Client: The target is a Uma2 family endonuclease from a Bryobacterales bacterium. The site is built largely from loops and mixes nonpolar side chains with polar groups, so a binder has to cover greasy surface while making up for any hydrogen bonds to water that it displaces.

The target sequence is: MVMSSTTLVPVEEYLRYSEKPNCEYKDGVVYPKAMPAKFHSIIQSALLMLLRAQGVRPLPELTVRISATKYLVPDVVVASRFPGPYPTEPVQLCCEILSPEDRLVAMLGKCEEYHAWGVPFCWVIDPVKRTAWEYHSGLEPLRVATDLRAGELAVNLEELFSELDSGPI

The starting nanobody is: EVQLVESGGGLVQAGGSLRLSCAASGSISSSNVMRWYRQAPGKQRELVASILGDGRTAYVDSVKGRFTISRDNAENTLYLQMNSLKPEDTAVYYCWDDRGFSLLGPYWGQGTQVTVSS

Predicted starting complex, target first:
Amino acid sequence: MVMSSTTLVPVEEYLRYSEKPNCEYKDGVVYPKAMPAKFHSIIQSALLMLLRAQGVRPLPELTVRISATKYLVPDVVVASRFPGPYPTEPVQLCCEILSPEDRLVAMLGKCEEYHAWGVPFCWVIDPVKRTAWEYHSGLEPLRVATDLRAGELAVNLEELFSELDSGPI
Amino acid sequence: EVQLVESGGGLVQAGGSLRLSCAASGSISSSNVMRWYRQAPGKQRELVASILGDGRTAYVDSVKGRFTISRDNAENTLYLQMNSLKPEDTAVYYCWDDRGFSLLGPYWGQGTQVTVSS
Repeated sequence: MVMSSTTLVPVEEYLRYSEKPNCEYKDGVVYPKAMPAKFHSIIQSALLMLLRAQGVRPLPELTVRISATKYLVPDVVVASRFPGPYPTEPVQLCCEILSPEDRLVAMLGKCEEYHAWGVPFCWVIDPVKRTAWEYHSGLEPLRVATDLRAGELAVNLEELFSELDSGPI
Repeated sequence: EVQLVESGGGLVQAGGSLRLSCAASGSISSSNVMRWYRQAPGKQRELVASILGDGRTAYVDSVKGRFTISRDNAENTLYLQMNSLKPEDTAVYYCWDDRGFSLLGPYWGQGTQVTVSS
């Protein structure tokens, strides 16, 4: 679905949108999130499980307020605490999982926004190609071979992607 | 709790240089990532430079080639060497440090003002 808009949307109107949380907001522009496909959902579920097994409490699809005029929705976030209904302070890890409508370059752009906000770590995962990257602003995305890492956290890619091969889904 | 104290800011003519320092209250050898951010009046805070735990450094395009981030683990100090300064570099510069999920953070310094006159 392509959102056709030639008019900026005030932030207070965005906050009243009936389509939330399926939309993001940046400086007057409302962006629909890609519809998640089965593989996206499988990887998101597996990622939550694998992170939780390491003693952190990941949250899926949580809106983050990175500024007064920017509301983004990472597929998975990790933080030591979540004060208020939406984080306004940087979380510690943001993960983006590609859907068929997504472009890698666009997801790296979201990771730039997270780093500018103050997020230490960003991951990007492609369930179709079974590839994953650690992203740090100003460096080439690091395509990882075995583990996605964020400090002491590590998610093994073979374990993560094996969920795509599990029957009977 | 980690405290970060920036110093070295000031007023400088365009083309000049400044060296910012950030003293950490504890060992930085355990830091996953350390960064410098800056915020100009009326603008969103922006990332300037990063140094990762493995020593890799990264810069935003607007400062690449002019700024150098470094750290001294023995002195628990993060540095930003700023050369060829431009008026658009005028901002409050903030030190930033991520110590992992077992702490409440990342941590921010209080900032140091850098003003570049034309």

Consultant: The structures and effects on binding are all predictions and may be mistaken. Numbering runs sequentially along each chain and follows no antibody scheme. Each step is compared with the working design, meaning the best so far.

Client: The first change is N32Y in CDR1, where the asparagine rests against the target's F121. What happens?

Consultant: Predicted affinity is much lower, and the variant has no reliable binding pose. Tyrosine beside phenylalanine is chemically reasonable, and the contacts do not explain the result. The starting sequence remains the working design.

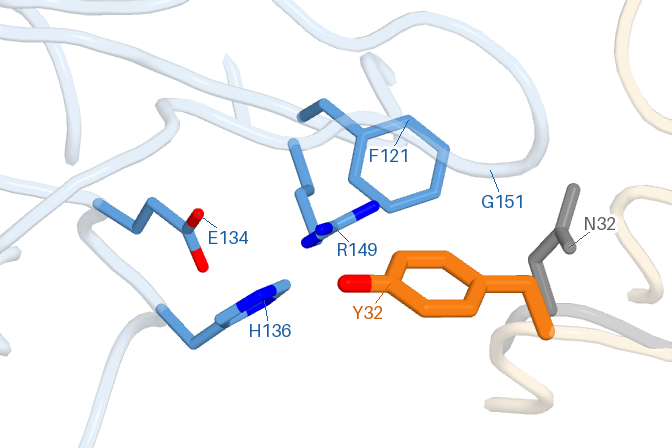
N32Y is laid onto the earlier pose, with the old side chain gray, the new one orange and target residues, including F121 and G151, blue. The close-ups each come from a single predicted structure, whose polar contacts are dashed; the text goes by what most predictions agree on, which may be fewer bonds.

Client: What about S102D in CDR3? The serine only grazes the target's E152.

Consultant: The modelled interface deteriorates sharply, and the binder cannot be placed with confidence. Aspartate would put a negative charge near that glutamate, so repulsion is a plausible cause.

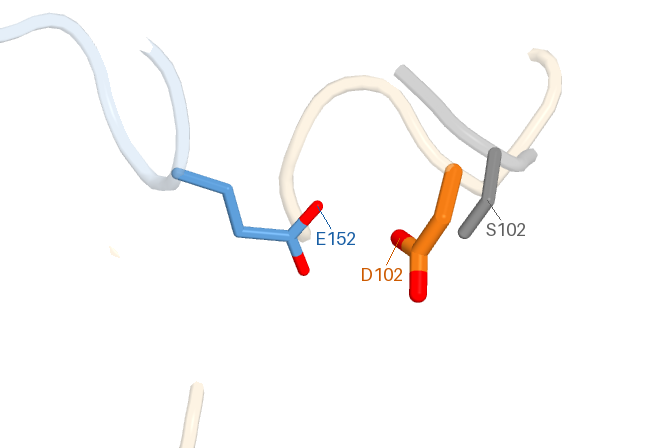
S102D is shown with target residue E152.

Client: F101V is also in CDR3. The phenylalanine lies against the target's V78, Q92 and L153.

Consultant: Predicted affinity is lower. Valine keeps the target's Q92 and touches its S80, but loses V78 and L153. A short, branched side chain probably cannot span the nonpolar surface that the ring covers.

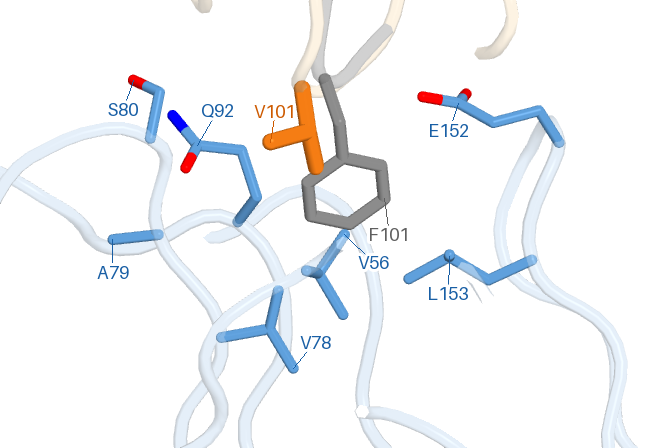
F101V appears among target residues including V78, S80, Q92 and L153.

Client: In CDR2, R56 leans on the target's L139. How does R56Y fare?

Consultant: There is a large deterioration in the modelled interface, with no dependable pose. Tyrosine can pack against leucine in principle, so arginine may supply something more, perhaps through its shape or its charged tip.

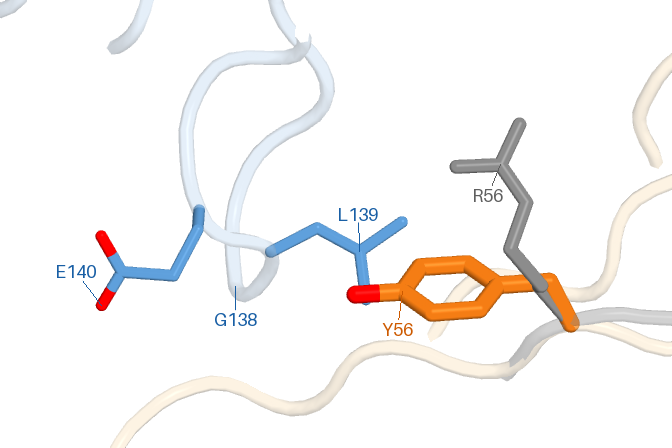
R56Y is overlaid on the earlier pose beside the target's G138, L139 and E140.

Client: Nearby, the binder's A58 sits against the target's G138 and L139. What does A58G do?

Consultant: It lowers predicted affinity. Glycine only brushes the target's S137, G138 and L139. The binder's L52 gains contact with target L139, and its F101 with target L93, but these apparently do not offset the missing methyl group or a looser backbone.

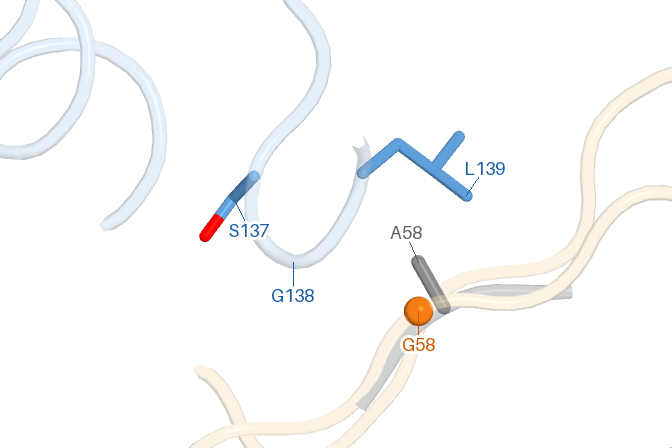
A58G is shown with the target's S137, G138 and L139.

Client: And P106T? This CDR3 proline makes only glancing contact with the target's P90 and G118.

Consultant: Predicted affinity is far lower, and no trustworthy pose emerges. Such light contacts hardly account for that. Proline restricts its own backbone, so it may help hold CDR3 in a shape that suits the site.

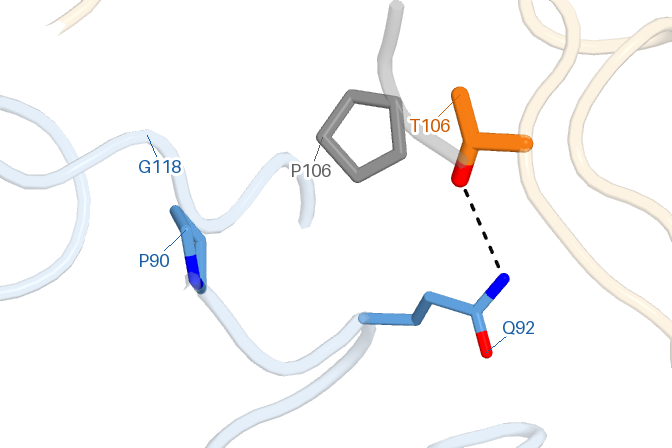
P106T appears beside the target's P90, Q92 and G118.

Client: R56K puts lysine in place of the CDR2 arginine that touches the target's L139. What follows?

Consultant: The modelled interface deteriorates severely, leaving the binder's placement uncertain. Positive charge alone seems insufficient. Since neither lysine nor tyrosine substitutes, arginine's flat guanidinium group may matter, although its contact with the leucine does not show why.

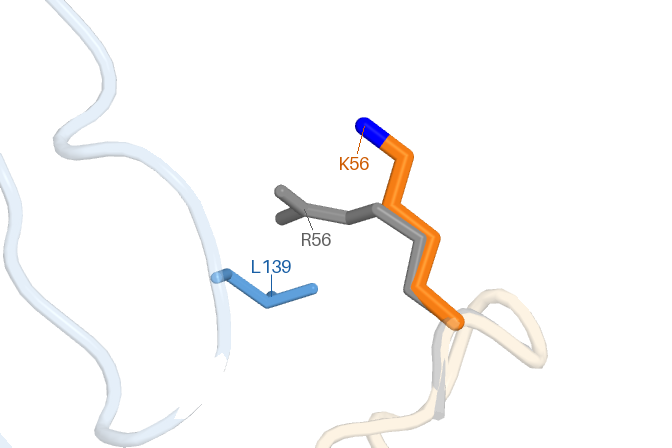
R56K is superimposed on the earlier pose next to target L139.

Client: L52 in CDR2 packs against the target's H136. What is the effect of L52P?

Consultant: Much lower predicted affinity, without a credible pose. Proline has less reach than leucine and lacks a backbone NH, so it could both lose the histidine contact and distort the start of CDR2.

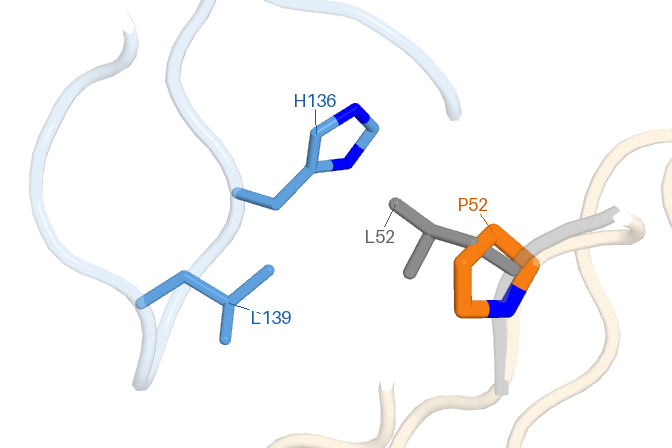
L52P is laid onto the earlier pose near the target's H136 and L139.

Client: R35 in CDR1 lies against the target's H115 and hydrogen-bonds to it, as well as to the backbone of the target's V119 and P120. What about R35M?

Consultant: The modelled interface deteriorates greatly, and no pose is convincing. Methionine is long and flexible, but its side chain donates no hydrogen bonds. It probably leaves those polar target groups without a partner.

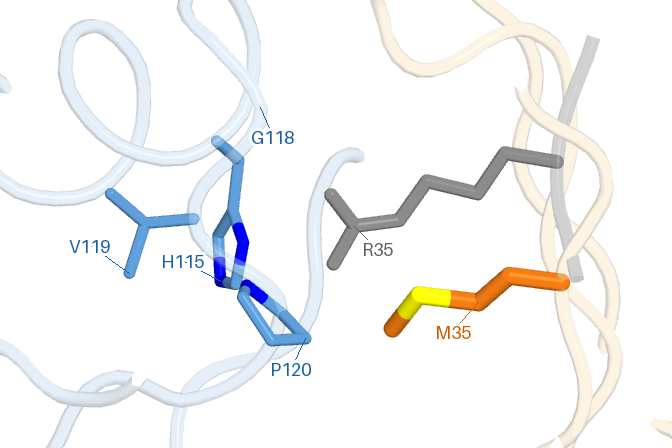
R35M is shown with the target's H115, G118, V119 and P120.

Client: Back at the CDR2 leucine beside the target's H136, how does L52W compare?

Consultant: Predicted affinity is far lower, and the binding arrangement is unresolved. The indole may be too bulky for the space. Together with proline, it suggests that this position depends on something close to leucine's size and shape.

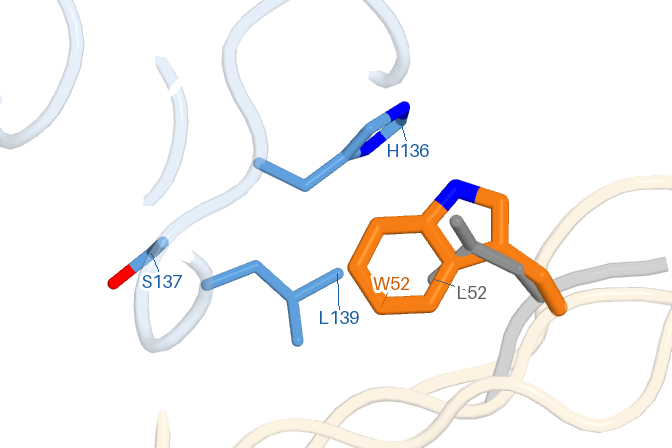
L52W is overlaid on the earlier pose with the target's H136, S137 and L139.

Client: G100 in CDR3 hydrogen-bonds through its backbone to the target's Q92. What happens with G100S?

Consultant: The modelled interface deteriorates steeply, with no reliable placement. Serine could make the same backbone bond in principle, so the loop may need glycine's small size or the unusual backbone angles it allows.

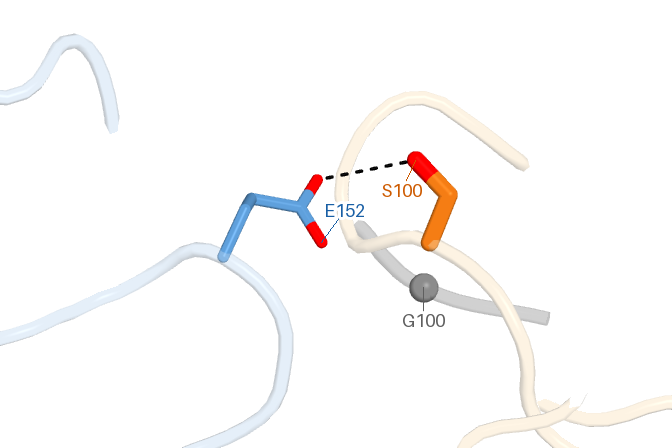
G100S appears with target residue E152.

Client: And G100P, at that same glycine bonded to the target's Q92?

Consultant: Predicted affinity is again much lower, and the pose is uncertain. Proline adds bulk and tightly limits backbone angles, which fits the idea that this turn depends on glycine.

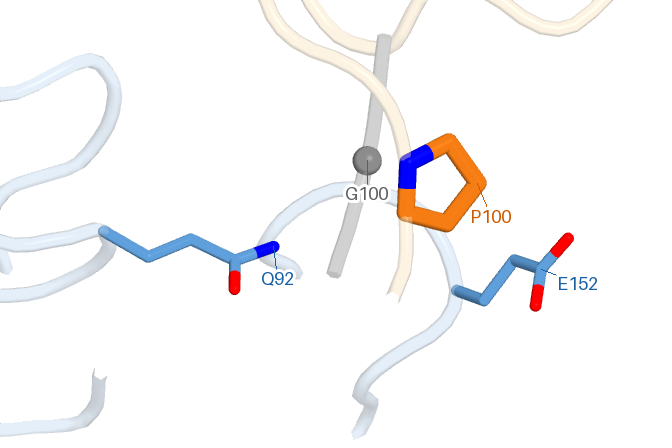
G100P is shown beside the target's Q92 and E152.

Client: R35T puts a small polar residue where the CDR1 arginine bonds to the target's H115, V119 and P120. How does it fare?

Consultant: The modelled interface deteriorates heavily, and no dependable complex emerges. Threonine can donate a hydrogen bond, but is probably too short to bridge those groups. Taken with methionine, this suggests that both reach and hydrogen bonding matter.

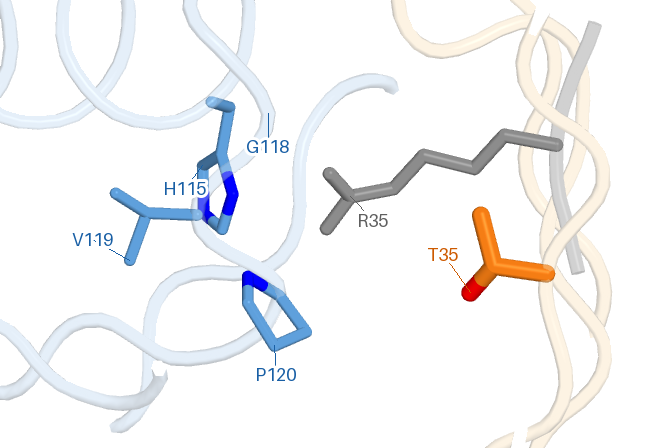
R35T appears with the target's H115, G118, V119 and P120.

Client: F101E replaces the CDR3 ring that covers the target's V78, Q92 and L153. What is the result?

Consultant: Predicted affinity is lower. Glutamate finds no lasting target contact. The binder's L103 picks up target V56, while its V33 loses target F121. A carboxylate probably prefers water to this largely nonpolar patch. The working design is still the starting sequence.

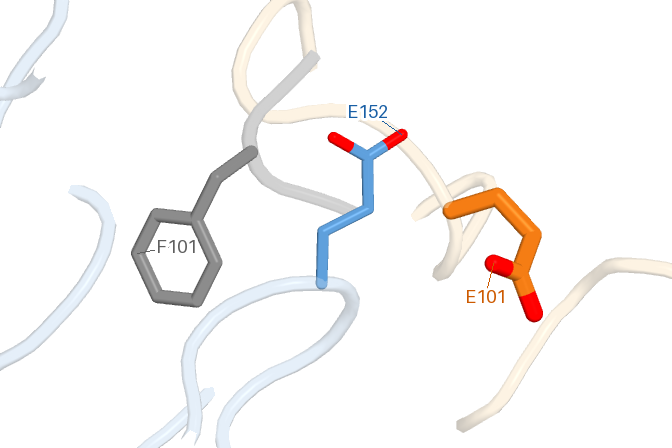
F101E is shown near target E152, with the old binder laid onto the new pose.

Client: D98 in CDR3 rests on the target's P120. What does D98Y do?

Consultant: The modelled interface improves. Tyrosine keeps the target's P120 and also reaches its Q92 and F121, although the binder's R35 stops packing against target H115. An aromatic ring probably suits the proline and phenylalanine surface better than a short, charged side chain. D98Y is carried forward in the working design.

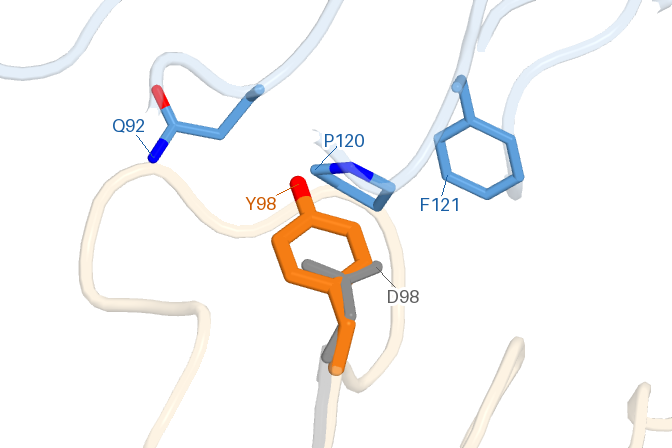
D98Y appears with the target's Q92, P120 and F121.

Client: On that background, what about P106S? The CDR3 proline now skims the target's P90, Q92 and G118.

Consultant: Predicted affinity is lower than with D98Y alone. Serine makes no consistent target contact, and hydrogen bonds vanish elsewhere: binder R35 to target H115, binder Q44 to target K70, and binder W96 to the backbone of target G118. As with threonine, losing proline's rigidity may disturb how the binder sits. The proline stays.

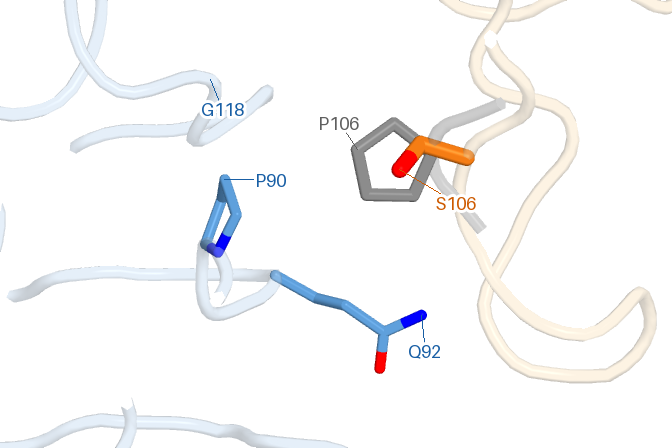
P106S is shown with the target's P90, Q92 and G118.

Client: What happens with N32Y when D98Y is present? The CDR1 asparagine still touches the target's F121.

Consultant: This time predicted affinity is higher. Tyrosine contacts the target's F121 and G151. The binder's F101 gains target A79 and S80 while losing L153, and the backbone of binder S102 hydrogen-bonds to target E152. Only D98Y distinguishes this step from the first, so the benefit depends on it. Perhaps the binder's Y98 steadies the interface around target F121 enough to accommodate a second ring. The working design becomes N32Y/D98Y.

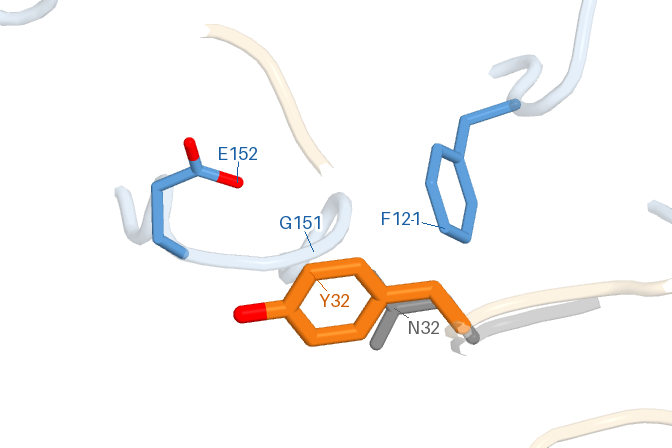
N32Y appears with the target's F121, G151 and E152.

Client: In this design, R35 in CDR1 hydrogen-bonds to the backbone of the target's V119 and P120. How does R35Y fare?

Consultant: The modelled interface deteriorates drastically, with no trustworthy pose. A rigid ring bearing one hydroxyl probably cannot reproduce arginine's arrangement of hydrogen-bond donors. The arginine stays.

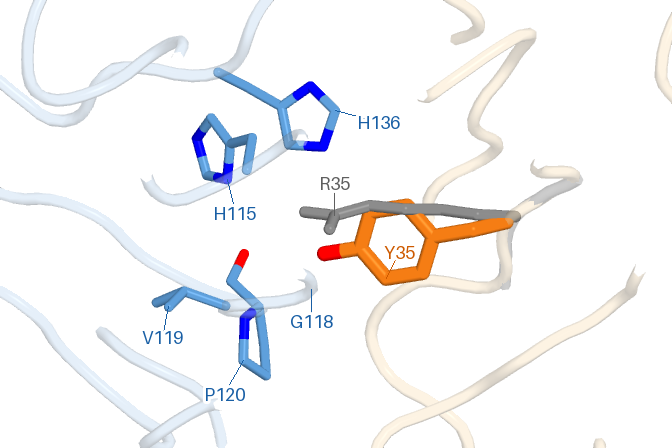
R35Y is laid onto the earlier pose among target residues including H115, V119 and P120.

Client: Which design comes out best overall?

Consultant: N32Y/D98Y, with a confidently modelled interface and far higher predicted affinity than the start.

Its sequence is: EVQLVESGGGLVQAGGSLRLSCAASGSISSSYVMRWYRQAPGKQRELVASILGDGRTAYVDSVKGRFTISRDNAENTLYLQMNSLKPEDTAVYYCWDYRGFSLLGPYWGQGTQVTVSS

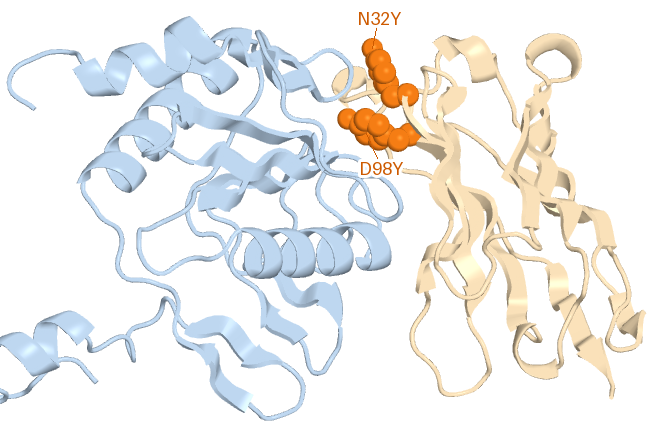
The whole final complex shows the target in pale blue, the binder in pale orange and the N32Y/D98Y side chains as orange spheres.

Client: So what does this target want from a binder?

Consultant: The predictions favor aromatic cover over the target's P120 and F121, supplied by tyrosine at binder position 98 and, only alongside it, tyrosine at 32. They also favor a large nonpolar ring at binder position 101, where phenylalanine ends up against the target's V56, V78, A79, S80 and Q92.

Beside that packing, they favor hydrogen bonds to the target's backbone. The binder's R35 bonds to target V119 and P120, and methionine, threonine and tyrosine all fall far short there. The binder's Y37 and W96 bond to target H115 and G118 respectively, though no step tests them.

In CDR2, the preferences are leucine at 52, alanine at 58 and arginine at 56, although that arginine is not among the final contacts. In CDR3 they are glycine at 100 and proline at 106, probably for loop shape. The predictions argue against acidic residues at binder positions 101 and 102, against shrinking the ring at 101, and against assuming that a residue is free to change because it makes little contact.